Side-chain swaps in a nanobody against flagellin

The target was flagellin from Fibrobacterota: MRIGTTGNSLFNRNQRSLQSALMRLSTAQRINTASDDASGLAISEQLSSRVRGFRTAGRNVQDAMSAMNVSDGAGERVTDILQRQRELALQAGNGTLSDRDREMMDREFQQLNQEIEEISQNTEFNTQNVAQGSDLTDGNQEISAGPDGGDTIAIPEVDFRPETLGMDTATIATTADAQEALQSIDAALEQVSDQRSEIGSTINRFSTAISTIQTAETNTTAAESAIRDQDMARGIAQLTQEQLLSESSTQAFSLFREISSDHIMNLLQ

The starting nanobody, numbered sequentially along its chain, was: EVQLVESGGGLVQAGGSLRLSCVASGITIELNRMAWYRQPPGNERDWVATISPKLILYADSVKGRFTVSRDNAKNTLYLQMNSLEPEDTATYYCWDKNSKIWGQGTLVTVSS

The two are predicted to dock like this:
């Protein structure tokens, strides 16, 4: 009788330990109460906050890069117009043309200046101007490339207005004016080229920042997942330790199979 | 009324220097696009130099020899002409591109 009681007592103790281990695993999915839980929650929240910060920084940099591409597209259009104006200035510099012919060419020249003005005024990204030295491209804007807002990339000043390029009073109505206009156009082309070079340099910095942000987000996400796997690994280790104390392999196998199945389902998600 | 009055012209030997002045009245030239033009005897008017707040331009024939400047306190445009050549002989005109007003011109003669 004592031997039977001793055997049942040992078996019942192992079953209560397995039940307690299962309860701890079940409650660990939902519990937010002990100092270990508070420490794990704080670390998880910090990592989750950093992941969101990197995602926001990544979107900000992608938007800024898109804005810079729109700005460069405006620069290309302005370059094409300036090249057409250069052709007109070369033709108007020809001493064999009548004054009437030069006047007609000057009208086209002035229309092309107006087109540059319209491009500079109307080139926008998300309702912000990117081509007239205002809004996003006023030379005073920075884009946060980090999760905490401390890592910034400066947006260059971009201004393609005829006034800024020195084209606002240019004319080709006389041979002498055409000579002056040619020099003005060449100076304007150099200015546009210099601004587009700064845009290109800034785009390259944004591309590098995007790669850095994506790597940092991936590493931070992996760290968050590793912390979750450590909690599951600790629970499984405790069940394995209690398996060594069990006399009934059927109960231990059934419980262990159920826990392992849930763990595999988590890994597959 | 807007007036531009040139002065400082005269006779100079090749390799010499002159400084031309253009005094503006009726306008403020500080923010304006101002230019020097010249008309050689029997030829068409040529562009020489342009100055604006952001831009200074020279014709290829005068680069490195001529310097355009202005004195905003005196409302005066200057053309410093160095290393003068006989080909620089012309009547020099001051031009305000904003108001489209010409000066009267000042004759520069460069002798061999």
């Amino acid at each position: 009788m004592r031997i039977g009681t001793t055997g049942n007592s040992l078996f019942n103790r192992n079953q209560r330990s397995l039940q307690s281990a299962l309860m701890r695993l079940s409650t660990a999915q939902r519990i937010n109460t002990a100092s270990d839980d508070a420490s794990g929650l704080a670390i998880s929240e910090q990592l989750s906050s950093r992941v969101r910060g990197f995602r926001t920084a990544g979107r900000n940099v992608q938007d800024a890069m898109s804005a810079m591409n729109v700005s460069d597209g405006a620069g290309e259009r302005v370059t094409d117009i300036l090249q057409r104006q250069r052709e007109l200035a070369l033709q108007a510099g020809n001493g064999t043309l009548s004054d009437r012919d030069r006047e007609m060419m000057d009208r086209e020249f002035q229309q092309l200046n107006q087109e540059i003005e319209e491009i500079s005024q109307n080139t926008e990204f998300n309702t912000q101007n990117v081509a007239q030295g205002s809004d996003l491209t006023d030379g005073n804007q920075e884009i946060s490339a980090g999760p905490d807002g401390g890592d910034t990339i400066a947006i260059p000043e971009v201004d393609f207005r005829p006034e800024t390029l020195g084209m606002d009073t240019a004319t080709i109505a006389t041979t002498a004016d055409a000579q002056e206009a040619l020099q003005s156009i060449d100076a304007a082309l150099e200015q546009v080229s210099d601004q587009r070079s700064e845009i290109g340099s800034t785009i390259n910095r944004f591309s590098t920042a995007i790669s850095t942000i994506q790597t940092a987000e991936t590493n931070t996400t992996a760290a968050e997942s590793a912390i979750r796997d450590q909690d599951m690994a600790r629970g499984i280790a405790q069940l394995t330790q209690e398996q060594l104390l069990s006399e009934s392999s059927t109960q231990a196998f059934s419980l262990f199979r159920e826990i392992s199945s849930d763990h595999i389902m988590n890994l597959l998600q | 009324e807007v007036q531009l009055v040139e002065s400082g012209g005269g006779l100079v030997q090749a390799g010499g220097s002159l400084r031309l002045s253009c005094v503006a009245s009726g306008i403020t030239i500080e923010l304006n696009r101002m230019a020097w033009y010249r008309q050689p005897p029997g030829n068409e008017r040529d562009w020489v130099a342009t100055i604006s707040p952001k831009l200074i331009l020279y014709a290829d024939s005068v680069k490195g020899r001529f310097t355009v400047s202005r004195d905003n306190a005196k409302n005066t445009l200057y053309l410093q002409m160095n290393s003068l050549e006989p080909e620089d002989t012309a009547t020099y005109y001051c031009w305000d591109k904003n108001s489209k007003i010409w000066g009267q011109g000042t004759l520069v003669t460069v002798s061999s």

All structures and all changes in binding described here were computed rather than measured.

Trial 1 combined R33K in the binder's CDR1 with L55F in CDR2 and was predicted to bind far worse than the starting design. Binder R33 had formed a salt bridge with target E180 and hydrogen bonds to S184 and the backbone of G166, while binder L55 had only grazed target G166 and A187. Lysine cannot reproduce arginine's spread of hydrogen bonds, which may have mattered, but the variant could not be placed reliably on the target. The starting design remained the reference, the best design so far.

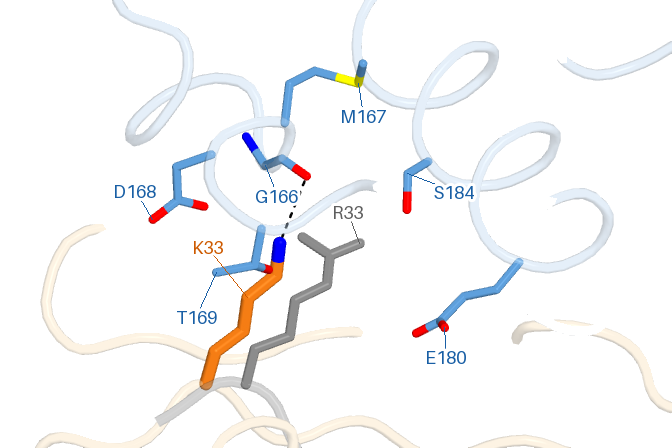
R33K near target G166, D168, E180 and S184, with the old side chain gray, the new one orange and target residues blue. These views use one predicted model apiece and draw its polar contacts as dashes; the description keeps to bonds found in a majority of the models.

Trial 2 paired R33K with N98Y in CDR3, and the modelled interaction got stronger. Binder K33 left arginine's partners for a target loop, forming a salt bridge with D168 and both hydrogen bonding to and resting against T169. Binder N98 had made no lasting contact, whereas the longer Y98 hydrogen bonded to D168 and lay against T169, suggesting that the new residues held this loop together. Elsewhere, binder Y37 gained a hydrogen bond to target E180, and binder W47 and L55 settled against target A176 and A187, respectively, although binder K97 lost its packing against E180. Both swaps entered the reference.

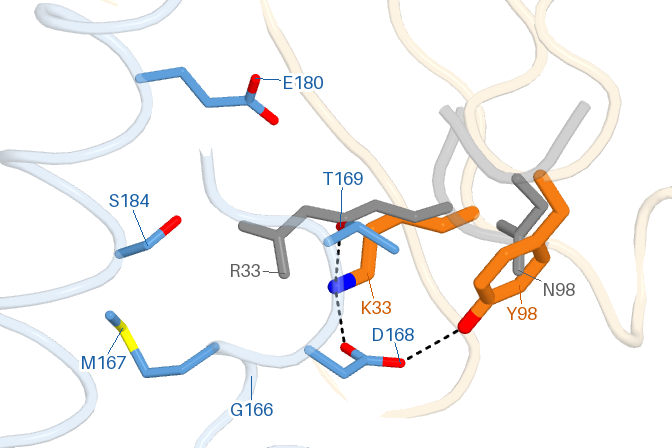
R33K and N98Y with target G166, D168, T169, E180 and S184.

Trial 3 introduced L57Q in CDR2 with K97R and Y98H in CDR3, for a large predicted loss. Binder L57 had rested on Q183 and S184 of a target helix, binder K97 had touched target T169 and paired with E180, and binder Y98 had held the target loop. No dependable complex emerged. Arginine preserved the charge, but its altered shape, the polar glutamine or the shorter histidine could each have spoiled the fit.

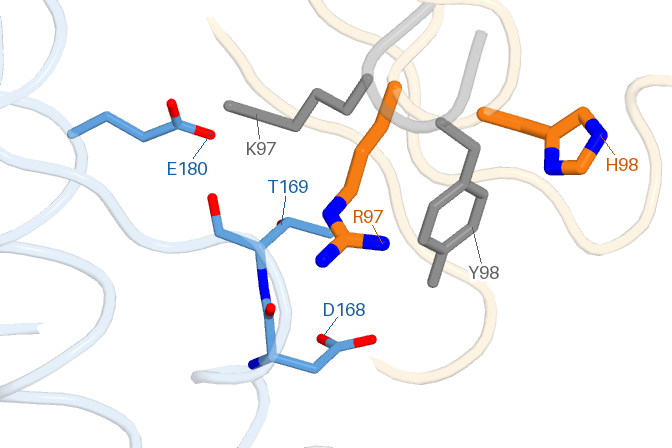
K97R and Y98H beside target D168, T169 and E180.

In trial 4, L57S and Y98F ranked far lower than the reference. Serine offered much less surface than leucine to target Q183 and S184, and phenylalanine lacked the hydroxyl with which tyrosine could bond to target D168. Either was a plausible cause, though the variant's position on the target was uncertain.

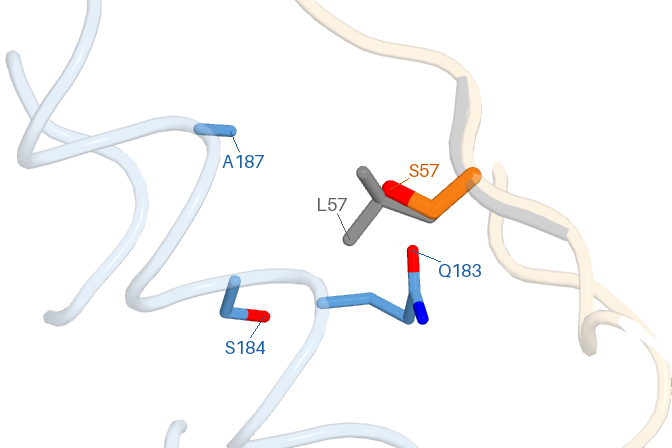
L57S with target Q183, S184 and A187.

The CDR2 swaps of trial 5, T50S and Y58K, were predicted to be strongly deleterious. Binder T50 had hydrogen bonded to target E180, while binder Y58 had only brushed target Q183. Serine kept a hydroxyl, so the old contacts did not readily explain why no convincing binding mode was found. The threonine methyl or tyrosine ring may have supported the shape of CDR2.

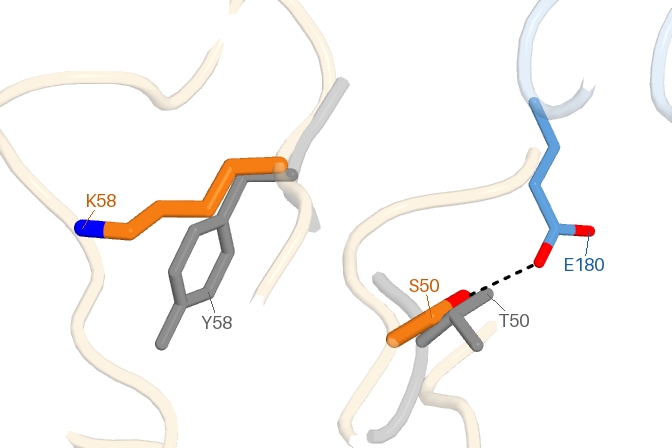
T50S and Y58K with target E180.

Trial 6 made L55F in CDR2 and S99A in CDR3 and was predicted to bind better. Where binder L55 had packed only against target A187, the broader phenylalanine ring also covered L165 and G166. Neither serine nor alanine at binder position 99 made persistent contact, so the added nonpolar packing was the likelier explanation. Both swaps were carried forward. The reference now contained the pair that had ranked far lower in trial 1, suggesting that its value depended on the accompanying CDR3 swaps, most plausibly N98Y.

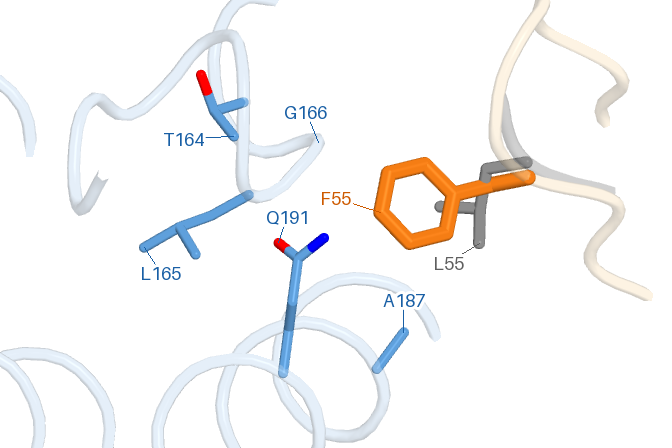
L55F among target L165, G166, A187 and Q191.

With K33H and L57I in trial 7, the modelled interaction got much weaker. Binder H33 hydrogen bonded to target D168, but lysine's salt bridge and its contacts with target T169 were gone. Binder I57 still lay against target Q183 and S184. The contacts thus pointed toward histidine, which is shorter than lysine and mostly uncharged, without clearing isoleucine.

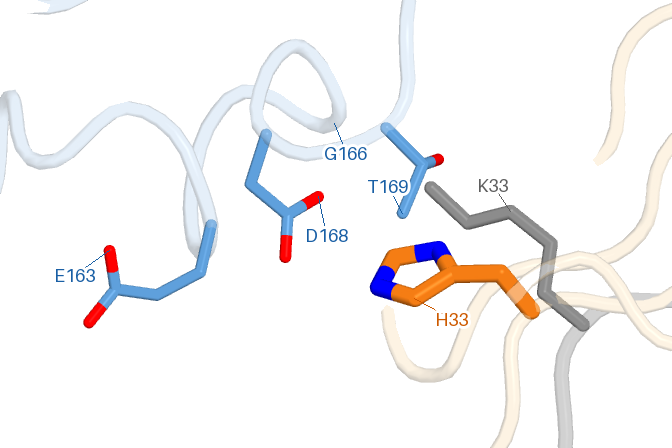
K33H near target G166, D168 and T169.

Trial 8, with F55W and L57V, ranked far lower. The bulkier tryptophan may not have fitted where phenylalanine had met target L165, G166 and A187, and valine had less reach than leucine toward target Q183 and S184. The modelled complex was too uncertain to distinguish these possibilities.

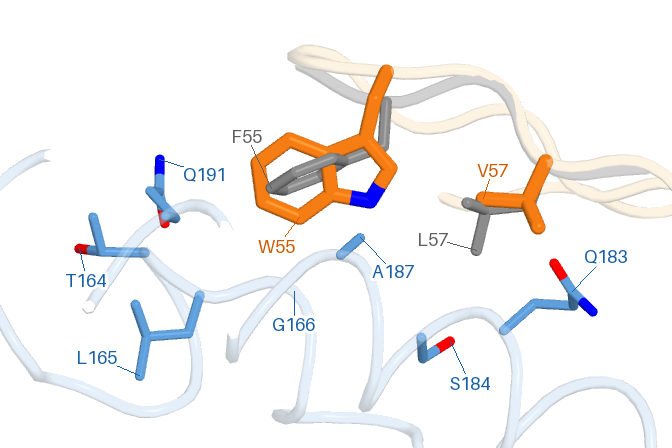
F55W and L57V with target L165, G166, Q183, S184 and A187.

Trial 9 brought in K33I and T50V and was predicted to bind far worse. Both swaps replaced a polar group with hydrocarbon, removing the amine that had paired with target D168 and the hydroxyl that had bonded to target E180. No reliable arrangement was found, consistent with these acidic residues needing polar partners.

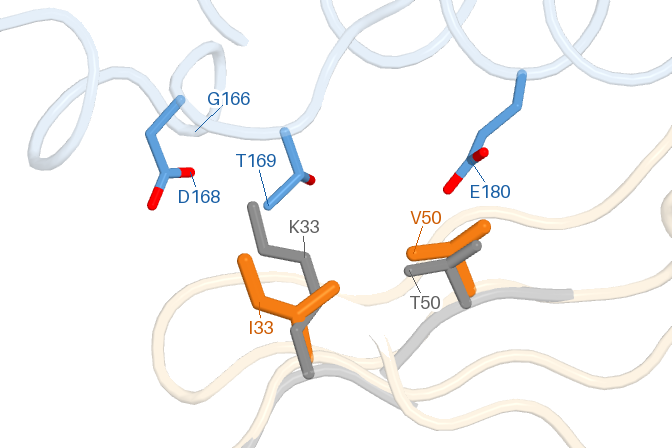
K33I and T50V with target D168, T169 and E180.

T50D and L57E, in trial 10, produced a large predicted loss. Aspartate put a negative charge where threonine had bonded to target E180, and glutamate put another where leucine had covered target Q183 and S184. Repulsion from this acidic surface was a reasonable inference, although the new contacts could not be established.

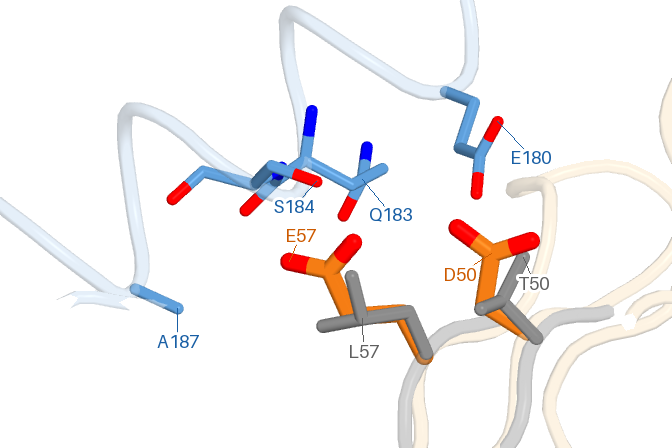
T50D and L57E beside target E180, Q183 and S184.

In trial 11, L57W and Y98T were predicted to be strongly deleterious. Binder W57 kept the packing on target Q183 and S184 and extended it to A187, and binder K33 gained contact with target G166. However, the short T98 lost tyrosine's hold on target D168 and T169, and binder framework residue K63 lost a hydrogen bond to target Q183. The extra packing apparently could not make up for these losses.

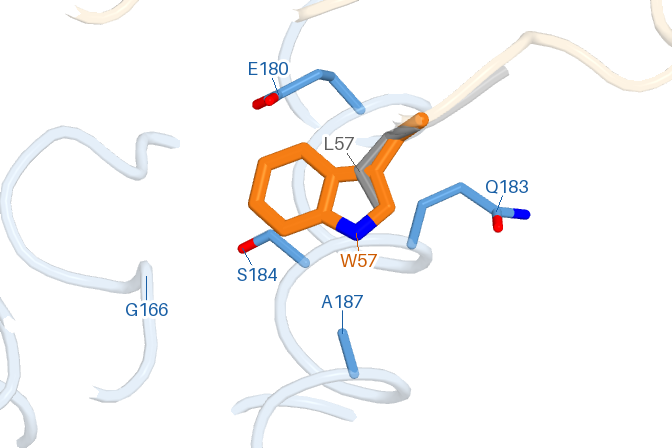
L57W with target G166, Q183, S184 and A187.

Trial 12 combined K54G and L57H in CDR2 with Y98D, and ranked far below the reference. Binder K54 had only skimmed target T164, but glycine could have loosened CDR2. Histidine made the side chain facing target Q183 and S184 more polar, and aspartate replaced a partner of target D168 with a like charge. The variant found no well-defined position, and any of the swaps may have contributed.

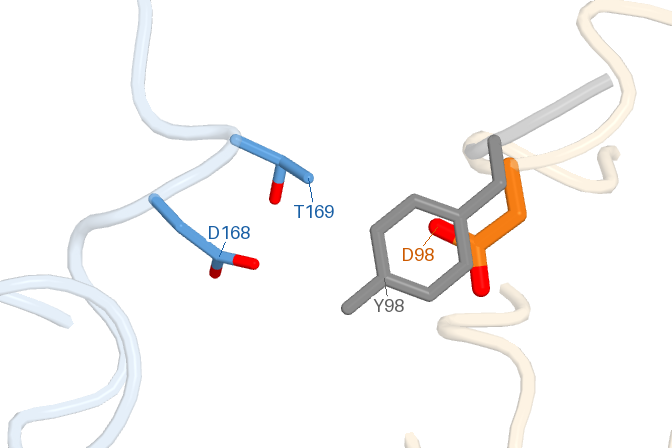
Y98D beside target D168 and T169.

Trial 13 made F55V and L57I and was predicted to bind worse. The small V55 only grazed the target patch around L165, G166 and A187 that phenylalanine had covered, while binder I57 retained leucine's partners. Binder K54 gained packing on target T164, but binder Y37 lost its hydrogen bond to target D177 and binder W47 its contact with target A176. Losing the ring may have both thinned the packing and shifted the framework.

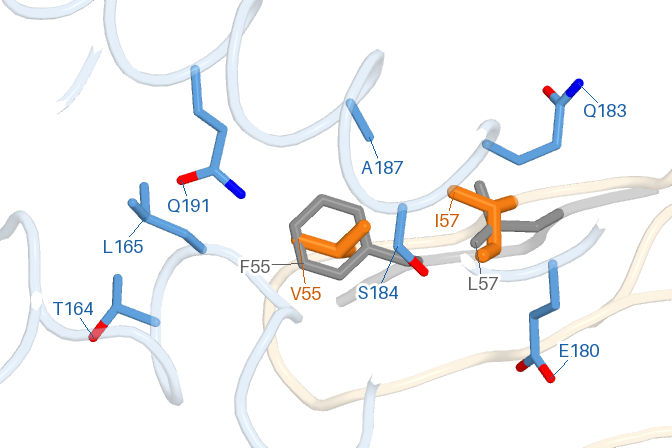
F55V and L57I with target T164, L165, Q183, S184 and A187.

After L57T and Y58H in trial 14, the modelled interaction was much weaker. Threonine was shorter and more polar than the leucine that had lain on target Q183 and S184, while histidine replaced a tyrosine at the fringe of the interface. Poorer packing was a possible cause, but there was no trustworthy complex to confirm it.

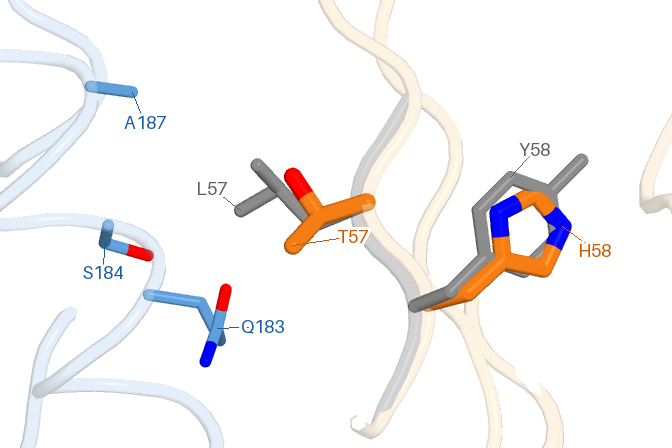
L57T and Y58H near target Q183, S184 and A187.

Trial 15 introduced T28I and M34I in CDR1 with P53K in CDR2, a set predicted to be beneficial. None of these positions made sustained contact with the target before or after, so their own contacts did not explain the gain. Binder F55 did add packing against target Q191, perhaps through a small adjustment of the binder's loops. All three swaps joined the reference, with no way to credit one alone.

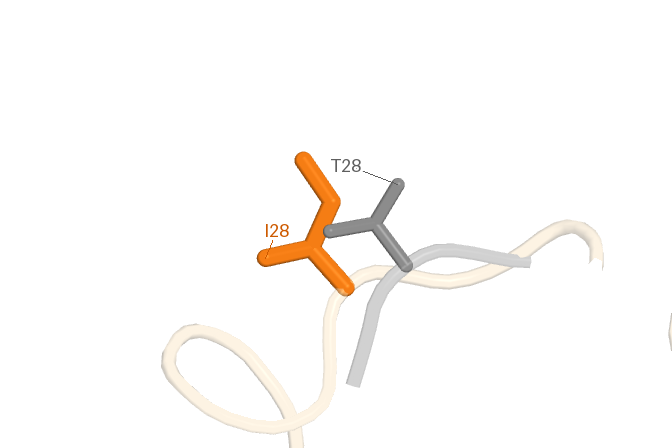
T28I, with no target residue near enough to be drawn.

Trial 16 paired L57I with Y98W and gave a large predicted loss. Tryptophan remained aromatic but was bulkier than the tyrosine that had fitted against target D168 and T169, and it lacked the hydroxyl. Isoleucine moved the branch point of the side chain facing target Q183 and S184. Either change in shape might explain why the variant could not be placed with confidence, and neither was kept.

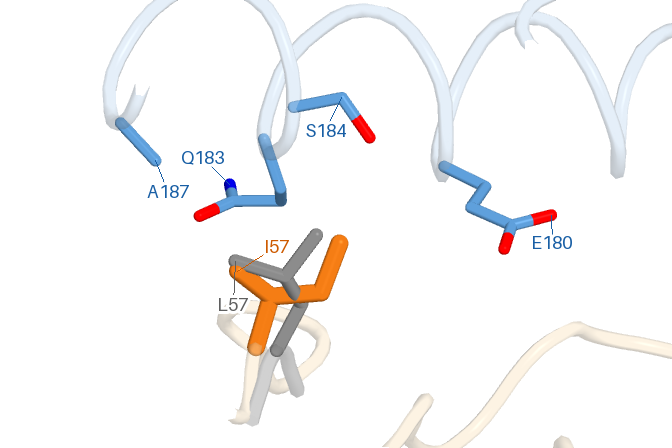
L57I with target E180, Q183, S184 and A187.

The best design overall came from trial 15 and carried T28I, R33K, M34I, P53K, L55F, N98Y and S99A. It was predicted to bind far better than the start, with a confidently modelled interface.

Its sequence was: EVQLVESGGGLVQAGGSLRLSCVASGIIIELNKIAWYRQPPGNERDWVATISKKFILYADSVKGRFTVSRDNAKNTLYLQMNSLEPEDTATYYCWDKYAKIWGQGTLVTVSS

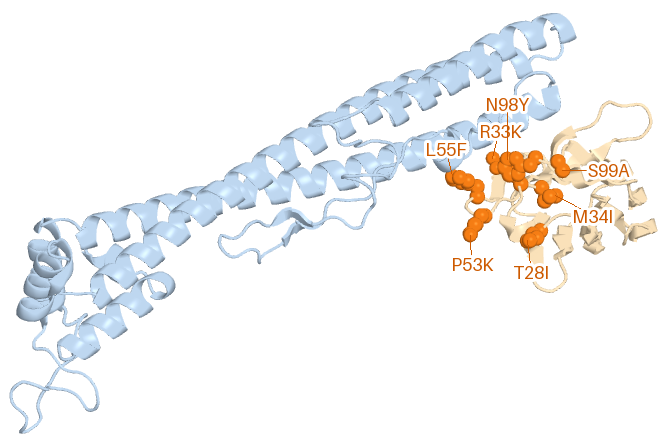
The whole final complex, with the target pale blue, the binder pale orange and side chains that differ from the start as orange spheres.

The predictions favored a binder that met this target's acidic residues with positive charges and hydrogen bond donors. At the target loop bearing D168 and T169, that meant lysine at binder position 33 together with tyrosine at 98. On the target helix, E180 was served by the charge of binder K97 and the hydroxyls of T50 and Y37, the last also reaching target D177. The binder's framework further contributed D60 and K63, hydrogen bonded to target Q183, and the broad ring of W47, lying across target A176, Q179, E180 and Q183.

Beside these polar contacts, the predictions favored nonpolar side chains of a particular size: phenylalanine at binder position 55, spanning target L165, G166, A187 and Q191, and leucine at binder position 57, against target Q183 and S184. Every variant that replaced L57 or Y98 ranked lower, though always with other swaps present. With the same caution, the predictions argued against adding acidic residues near target D168 or E180, removing the polar groups at binder positions 33 and 50, or exchanging F55 for something much smaller or larger.